The target is a Peptidase S24/S26A/S26B/S26C domain-containing protein from Flavobacteriaceae.

Target sequence: MDEIIHYKKKNKLSWNTLAECLPISGDSLRIAFKRNSVDQYYINTIKTHFEISNKIEQKKSSNTKEDNFKGIPSYTTDISNHIKTSFSDVLEIPEFYVNYKPFNDCTAYVNIYGDNMLPKYGNGDRLAIKQIFNLDVLIWGETYLVVTNGNANNLRTFKDVHPHKEFDKIILRATNPNYAGDIIINKTDILSMFIIKGKISHNFI

Starting nanobody, numbered sequentially along the chain: EVQLVESGGGLVQTGDSLRLSCAASGSTRSITIEAWFRQAPGKQRELVARVNFLMEPKYADFAKVRFTISRDTAKQTVYLQMSSLRPEDTAVYYCAVQAKSEIYWGQGTQVTVSS

Predicted starting complex, target first:
Amino acid sequence: MDEIIHYKKKNKLSWNTLAECLPISGDSLRIAFKRNSVDQYYINTIKTHFEISNKIEQKKSSNTKEDNFKGIPSYTTDISNHIKTSFSDVLEIPEFYVNYKPFNDCTAYVNIYGDNMLPKYGNGDRLAIKQIFNLDVLIWGETYLVVTNGNANNLRTFKDVHPHKEFDKIILRATNPNYAGDIIINKTDILSMFIIKGKISHNFI
Amino acid sequence: EVQLVESGGGLVQTGDSLRLSCAASGSTRSITIEAWFRQAPGKQRELVARVNFLMEPKYADFAKVRFTISRDTAKQTVYLQMSSLRPEDTAVYYCAVQAKSEIYWGQGTQVTVSS
Repeated sequence: MDEIIHYKKKNKLSWNTLAECLPISGDSLRIAFKRNSVDQYYINTIKTHFEISNKIEQKKSSNTKEDNFKGIPSYTTDISNHIKTSFSDVLEIPEFYVNYKPFNDCTAYVNIYGDNMLPKYGNGDRLAIKQIFNLDVLIWGETYLVVTNGNANNLRTFKDVHPHKEFDKIILRATNPNYAGDIIINKTDILSMFIIKGKISHNFI
Repeated sequence: EVQLVESGGGLVQTGDSLRLSCAASGSTRSITIEAWFRQAPGKQRELVARVNFLMEPKYADFAKVRFTISRDTAKQTVYLQMSSLRPEDTAVYYCAVQAKSEIYWGQGTQVTVSS
């Protein structure tokens, strides 16, 4: 019981959230905890669902990826932009997590759509992306997710990155040669960039 | 793990502007959402604004016109620019981040708007 209370407090969960895996309400669960009358089956169900340890006296591991790591979040293409009034609405809820050790230094997995990056990336590929911070050491010809400000038309796009004759500019190009129109942008208009470390593809698409 | 340090709070007058800063350190590559919350005395903590890893902002209705969230990737810092401040904006302002399904909080910075 104490492990569940500690987990609830650490993660700022409501009783309703804890009870989501149970056939009782959050209020019923709260009352049962207060009275020390929680069914052991419910305790086990909560611990299994939230992966809560049975060892109270052990120091809880830090939030390192080695100790309690679920994997890297994979988001749907439409990361919601709507704001709601509750705390739970801050979270962009991932579709699932991917725990694949070679890509566990990545920021996220996201989908790519369309055929403009063929043959490198196809429609519906799920890409492991890793944020980069030093724009002076780009790997030319590699594909990046590029995020820009309004001066560069608020781009959120996957492109191959090529050098421009002016050091403060880069060229964004579709891999697919059937797509024309290089985009030239200033490095100062880039808000963030992500390199692709790998992909998950469906063979039948 | 992510560590958060807030700054920029203080006492200001109605109509003033104020910029809050939240510097992040540690596993900052894993951050997918950065947010500002506030809590006035006797009230529940409420979302003010958030920005995702694609730099897409969202605002609470009361903040849409007067407040701007932004992020400086090079400094690992998220900002809340508050303008046209009113006494009802008086609260403790908290920085929060989501990283790998966990949420990390700053200690908060007090903003007080006098009439």

All structures and binding effects here, however plausible, come from computation and have not been measured.

Q: What do Leu54Asn + Tyr59Val, both in the binder's CDR2, do to the starting design?

A: Computed binding goes down sharply, and no reliable pose emerges. Leu54 made a backbone hydrogen bond to target Arg156, while Tyr59 had no lasting contact. Asparagine may be too polar here, but either swap could be responsible.

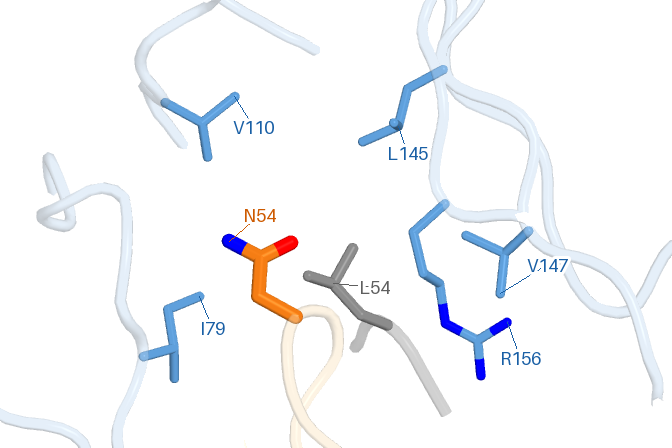
Leu54Asn overlaid on the earlier pose near target Val110, Leu145 and Arg156, with the old side chain gray, the new one orange and target residues blue. The close-ups each come from a single predicted structure, whose polar contacts are dashed; the discussion ignores those that don't recur across predictions.

Q: How about Leu54Tyr + Tyr104Arg, in CDR2 and CDR3?

A: This pair also ranks far lower, without a dependable pose. Binder Tyr104 had no stable contact to lose. A ring at position 54 might crowd the backbone bond to target Arg156, though the pairing leaves that open.

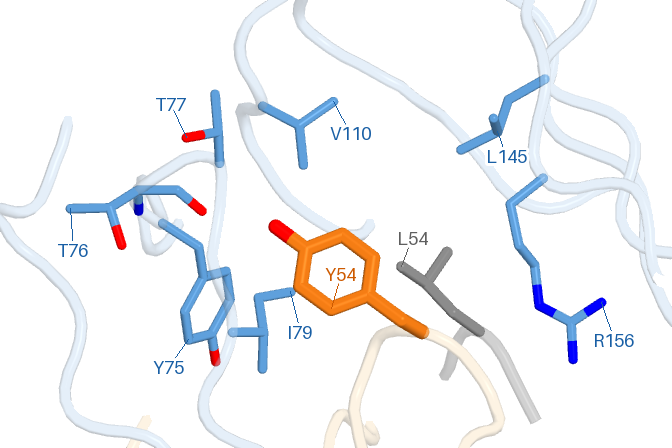
Leu54Tyr overlaid on the earlier pose near target Tyr75, Ile79 and Arg156.

Q: What happens with Phe53Ala alone, in CDR2?

A: The modelled interaction gets much weaker, and the pose becomes uncertain. Phe53 nestled among target Tyr75, Ile79, Val110, Ile129 and Phe194. A methyl group presumably leaves most of this hydrophobic pocket empty.

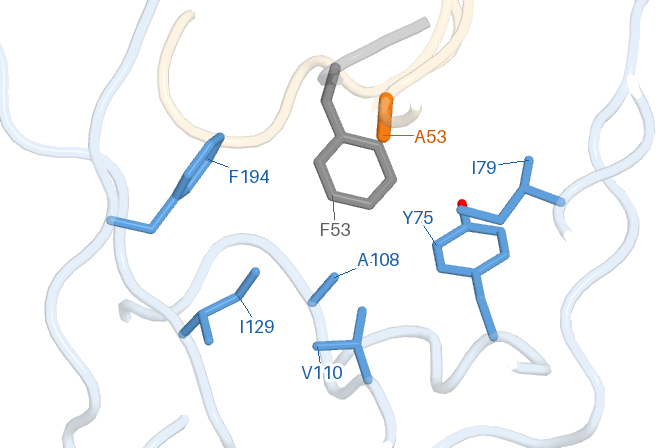
Phe53Ala overlaid on the earlier pose among target Tyr75, Val110, Ile129 and Phe194.

Q: And with Phe53Gly?

A: It is predicted to impair binding severely, again with no trustworthy pose. Glycine adds flexibility but puts nothing in the pocket, which suggests that the ring is an anchor. The starting design remains the running best.

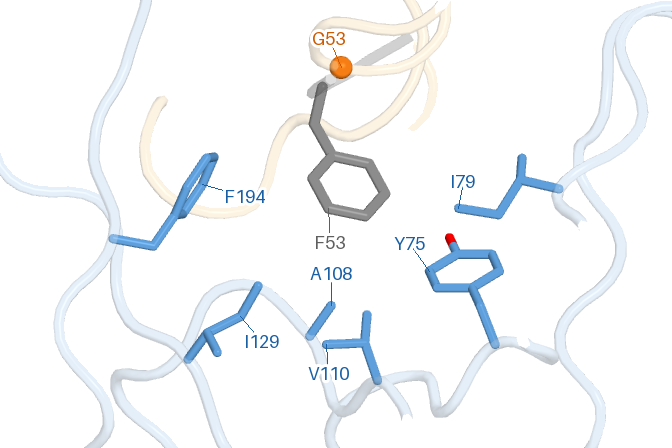
Phe53Gly overlaid on the earlier pose among target Tyr75, Val110, Ile129 and Phe194.

Q: What comes of Thr32Leu + Met55Phe, in CDR1 and CDR2?

A: Computed binding goes up, giving a new running best. Leu32 trades threonine's hydrogen bond with target Tyr75 for packing against Pro73 and Thr107. Phe55, like methionine, rests on target Val147 and Leu191 and bonds through its backbone to Arg156.

As the pose shifts, binder Phe37 reaches target Leu91, and binder Arg29 lets go of target Thr107 and Lys130. Fuller hydrophobic packing may explain the gain, but neither swap can claim it alone.

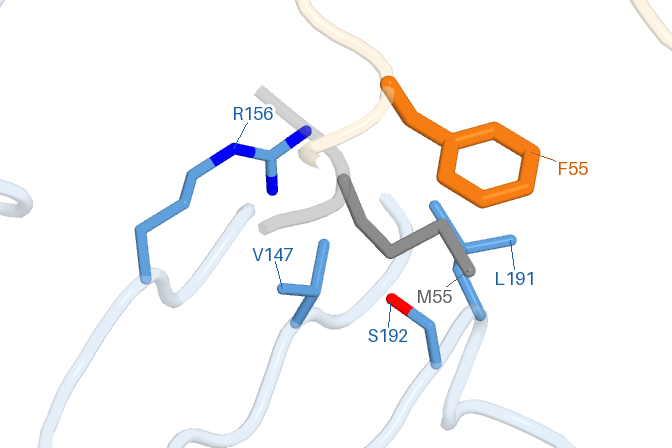
Met55Phe beside target Val147, Arg156 and Leu191.

Q: How does Arg50His, in CDR2, fare on that design?

A: It ranks lower. Arg50 formed a salt bridge with target Glu92. The shorter, mostly neutral histidine still touches and hydrogen-bonds to that glutamate, so the missing charge is a likely cost. The pose also moves, parting binder Phe37 from target Leu91.

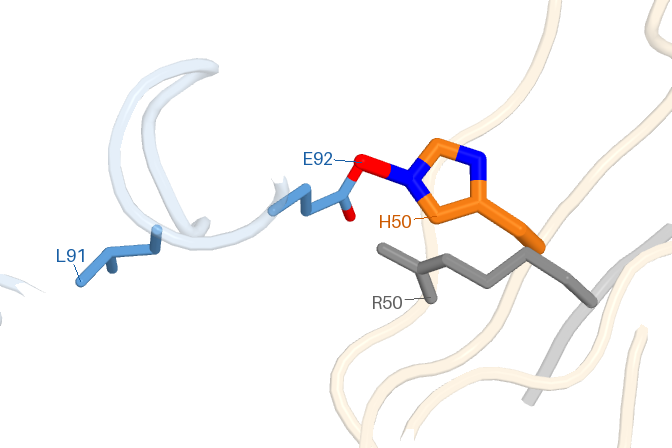
Arg50His beside target Leu91 and Glu92.

Q: What about Arg50Trp?

A: Computed binding drops steeply, and no convincing pose is found. Tryptophan also lacks a charge to pair with target Glu92, and its rigid bulk probably fits worse than histidine. Arg50 stays.

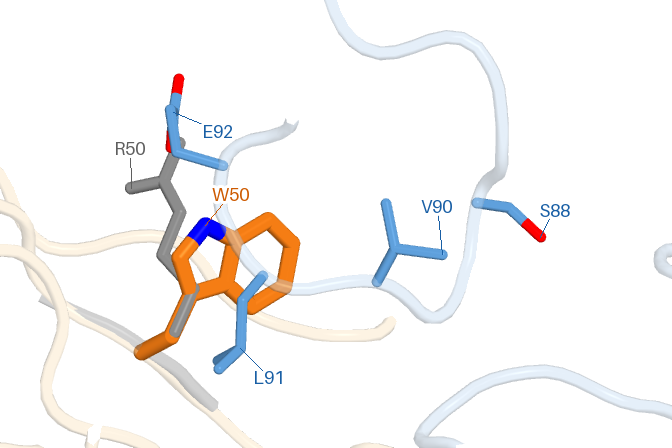
Arg50Trp overlaid on the earlier pose near target Val90, Leu91 and Glu92.

Q: What is the effect of Phe53Glu + Phe55Asp in CDR2?

A: The modelled interaction gets far weaker, with no reliable pose. Phe53 lay against target Tyr75, Ala108, Val110 and Phe194, and Phe55 against Val147 and Leu191. Burying acids on these nonpolar surfaces is probably costly, even with target Arg156 nearby.

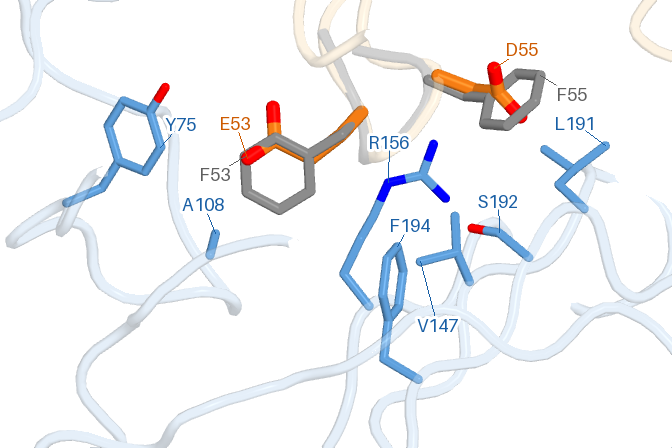
Phe53Glu + Phe55Asp overlaid on the earlier pose near target Tyr75, Val147, Leu191 and Phe194.

Q: Does Lys100Arg, in CDR3, make a difference?

A: It is predicted to improve binding and joins the running best. Lys100 only grazed target Phe69, Ile72, Pro73 and Asn104. Arginine settles against Phe69 and hydrogen-bonds to the Asn104 backbone, plausibly thanks to its longer reach and flat guanidinium group. In the shifted pose, binder Arg50 also leans on target Glu92.

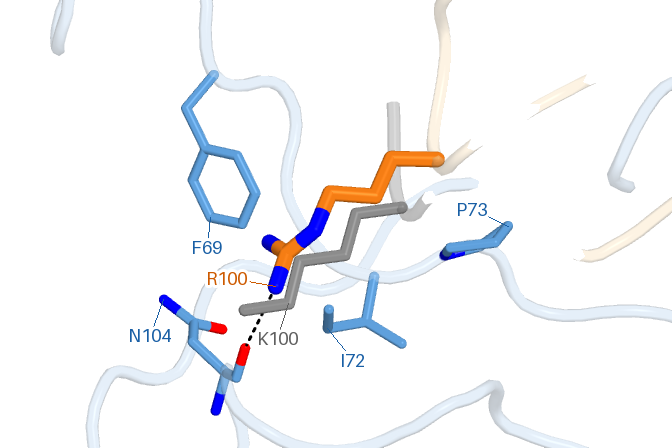
Lys100Arg beside target Phe69, Ile72, Pro73 and Asn104.

Q: Where do Leu54Trp + Ser101Tyr, in CDR2 and CDR3, lead?

A: They rank much lower, leaving the pose unresolved. Leu54 had been touching target Ile83 and Phe194 besides bonding to Arg156, and Ser101 sat against target Tyr97. Either larger side chain could overfill its site.

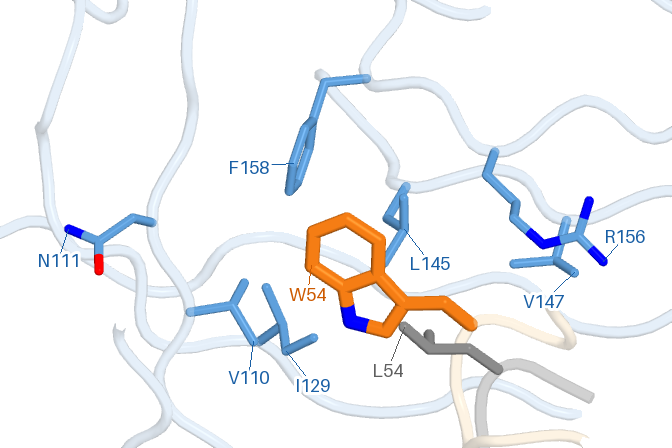
Leu54Trp near target Val110, Leu145, Val147 and Arg156.

Q: What follows from Asn52Val + Leu54Asp in CDR2?

A: Computed binding falls a long way, with no dependable pose. Valine cannot supply the side-chain hydrogen bond that Asn52 offered target Glu92, and aspartate brings charge where Leu54 met target Ile83 and Phe194. Both are plausible costs, so the running best is unchanged.

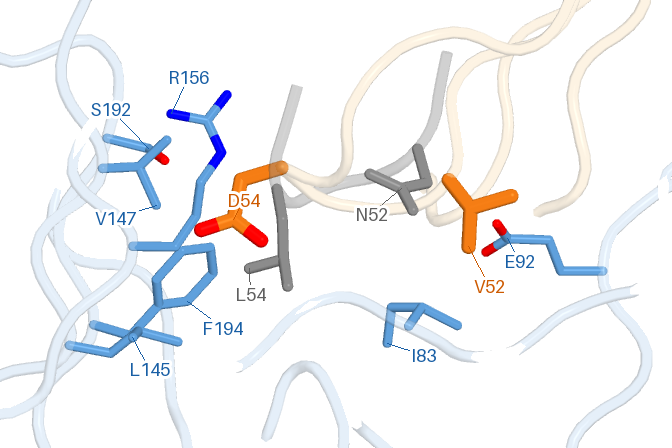
Asn52Val + Leu54Asp overlaid on the earlier pose near target Ile83, Glu92, Arg156 and Phe194.

Q: How do Ile33Val + Pro57Ile, in CDR1 and CDR2, compare?

A: The modelled interaction gets stronger, and both swaps are kept. Val33 touches target Leu91 and Glu92 just as isoleucine did, and neither residue at position 57 holds a contact.

The binder shifts: its Arg29 regains the backbone bond to target Thr107 and returns beside the like-charged Lys130, while its Leu54 leaves target Phe194. A smaller side chain or a freer loop may allow better seating, but this step cannot separate them.

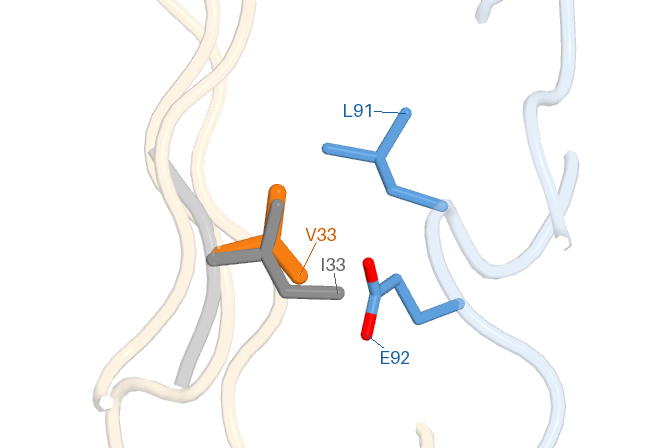
Ile33Val beside target Leu91 and Glu92, with the old binder overlaid on the new pose.

Q: What does Glu34Met, in CDR1, do?

A: It ranks higher and becomes the running best. Neither side chain steadily touches the target, so direct contacts do not explain this. The pose adjusts and binder Phe37 meets target Asp89, hinting at an indirect effect.

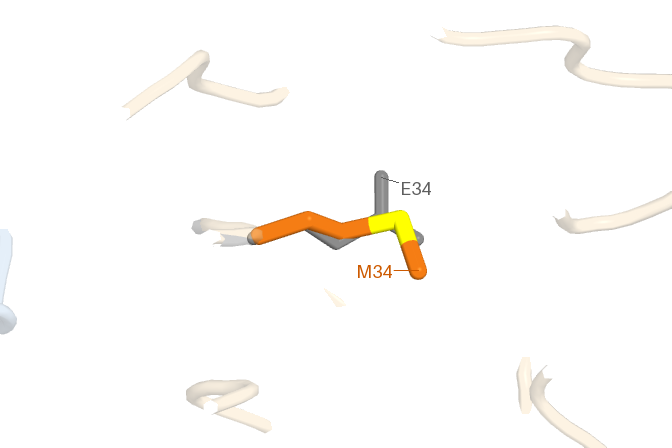
Glu34Met, with the old binder overlaid on the new pose and no target residue close enough to draw.

Q: What results from Arg29Ser + Ile103Val, in CDR1 and CDR3?

A: Computed binding is about the same, and the swaps are not kept. Ser29 retains the backbone bond to target Thr107 and contact with Phe133. It gives up Gln131 and Lys130, but also sheds the like-charge encounter with that lysine, so the effects may cancel. Val103 touches target Val90 and Leu91 as before. Binder Val33, Arg50 and Asn52 lose packing against target Glu92, while Asn52 gains a hydrogen bond to it.

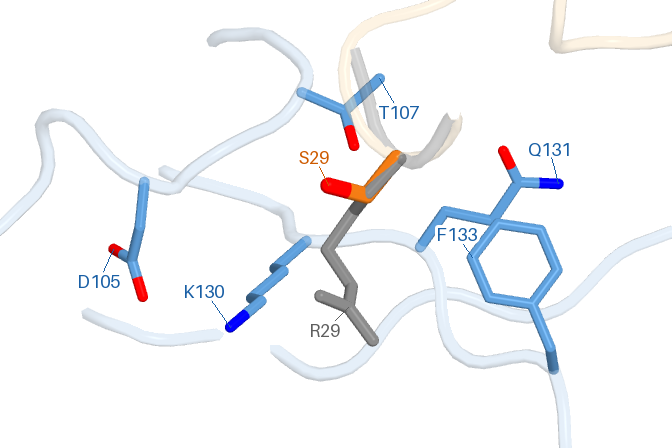
Arg29Ser near target Thr107, Lys130, Gln131 and Phe133.

Q: What happens when Val33Ile restores the original CDR1 residue?

A: The design ranks far lower, so Val33 stays. Both side chains touch target Val90 and Glu92, and binder Asn52 even gains a hydrogen bond to Glu92. However, binder Phe53 and Leu54 lose target Ile83, and binder Glu56 loses its hydrogen bond to target His82. The extra carbon seems to disturb how CDR2 sits, which suggests valine contributed to the earlier paired gain.

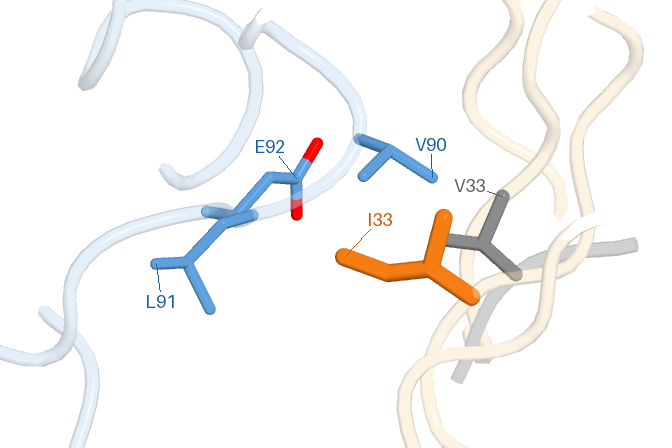
Val33Ile beside target Val90, Leu91 and Glu92.

Q: How do Phe53Gly + Glu102Gly, in CDR2 and CDR3, turn out?

A: They are predicted to impair binding greatly, and no credible pose remains. Phe53 filled the pocket of target Tyr75, Ile83, Ala108, Val110, Ile129 and Phe194, with a backbone bond to Ser192, whereas Glu102 had no lasting contact. Given the earlier result for Phe53Gly alone, the emptied pocket probably accounts for this.

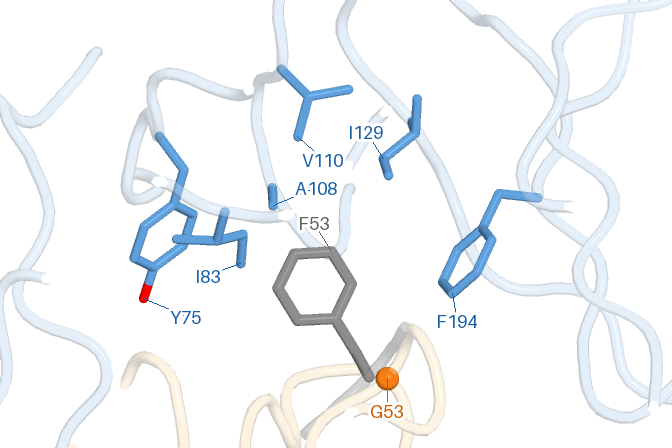
Phe53Gly overlaid on the earlier pose among target Tyr75, Ile83, Val110 and Phe194.

The best design overall carries Thr32Leu + Ile33Val + Glu34Met + Met55Phe + Pro57Ile + Lys100Arg. It ranks far higher than the start and has a confidently predicted interface.

Its sequence is: EVQLVESGGGLVQTGDSLRLSCAASGSTRSILVMAWFRQAPGKQRELVARVNFLFEIKYADFAKVRFTISRDTAKQTVYLQMSSLRPEDTAVYYCAVQARSEIYWGQGTQVTVSS

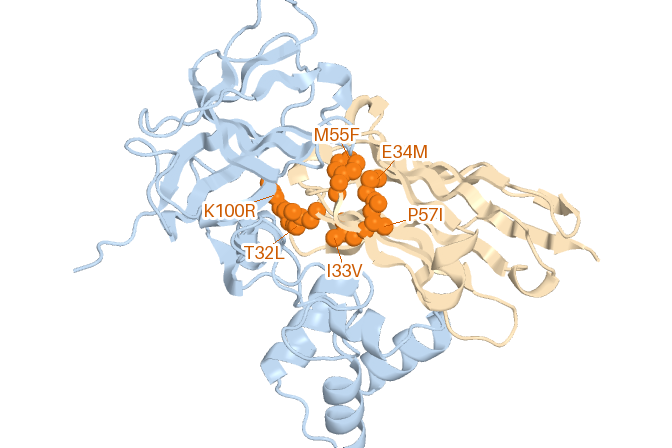
The whole final complex, with the target pale blue, the binder pale orange and side chains that differ from the start as orange spheres.

For this target, the predictions favor a hydrophobic CDR2: Phe53 in the pocket around target Tyr75, Val110 and Phe194, and Leu54 and Phe55 against target Ile83, Val147 and Leu191, with backbone bonds to Arg156. They also favor arginine at binder position 50 to pair with target Glu92, and at 100 to reach target Phe69 and Asn104.

In the binder's CDR1, they prefer a compact valine at 33 and methionine over glutamate at 34. Leu32, Phe55 and Ile57 have support only from paired swaps, and the Arg29 side chain appears replaceable.

The predictions argue against emptying the Phe53 pocket, putting acids on the nonpolar surfaces, removing the charge at binder position 50 or restoring isoleucine at 33. Polar and bulky replacements for Leu54 also look unfavorable, though each came with a second swap.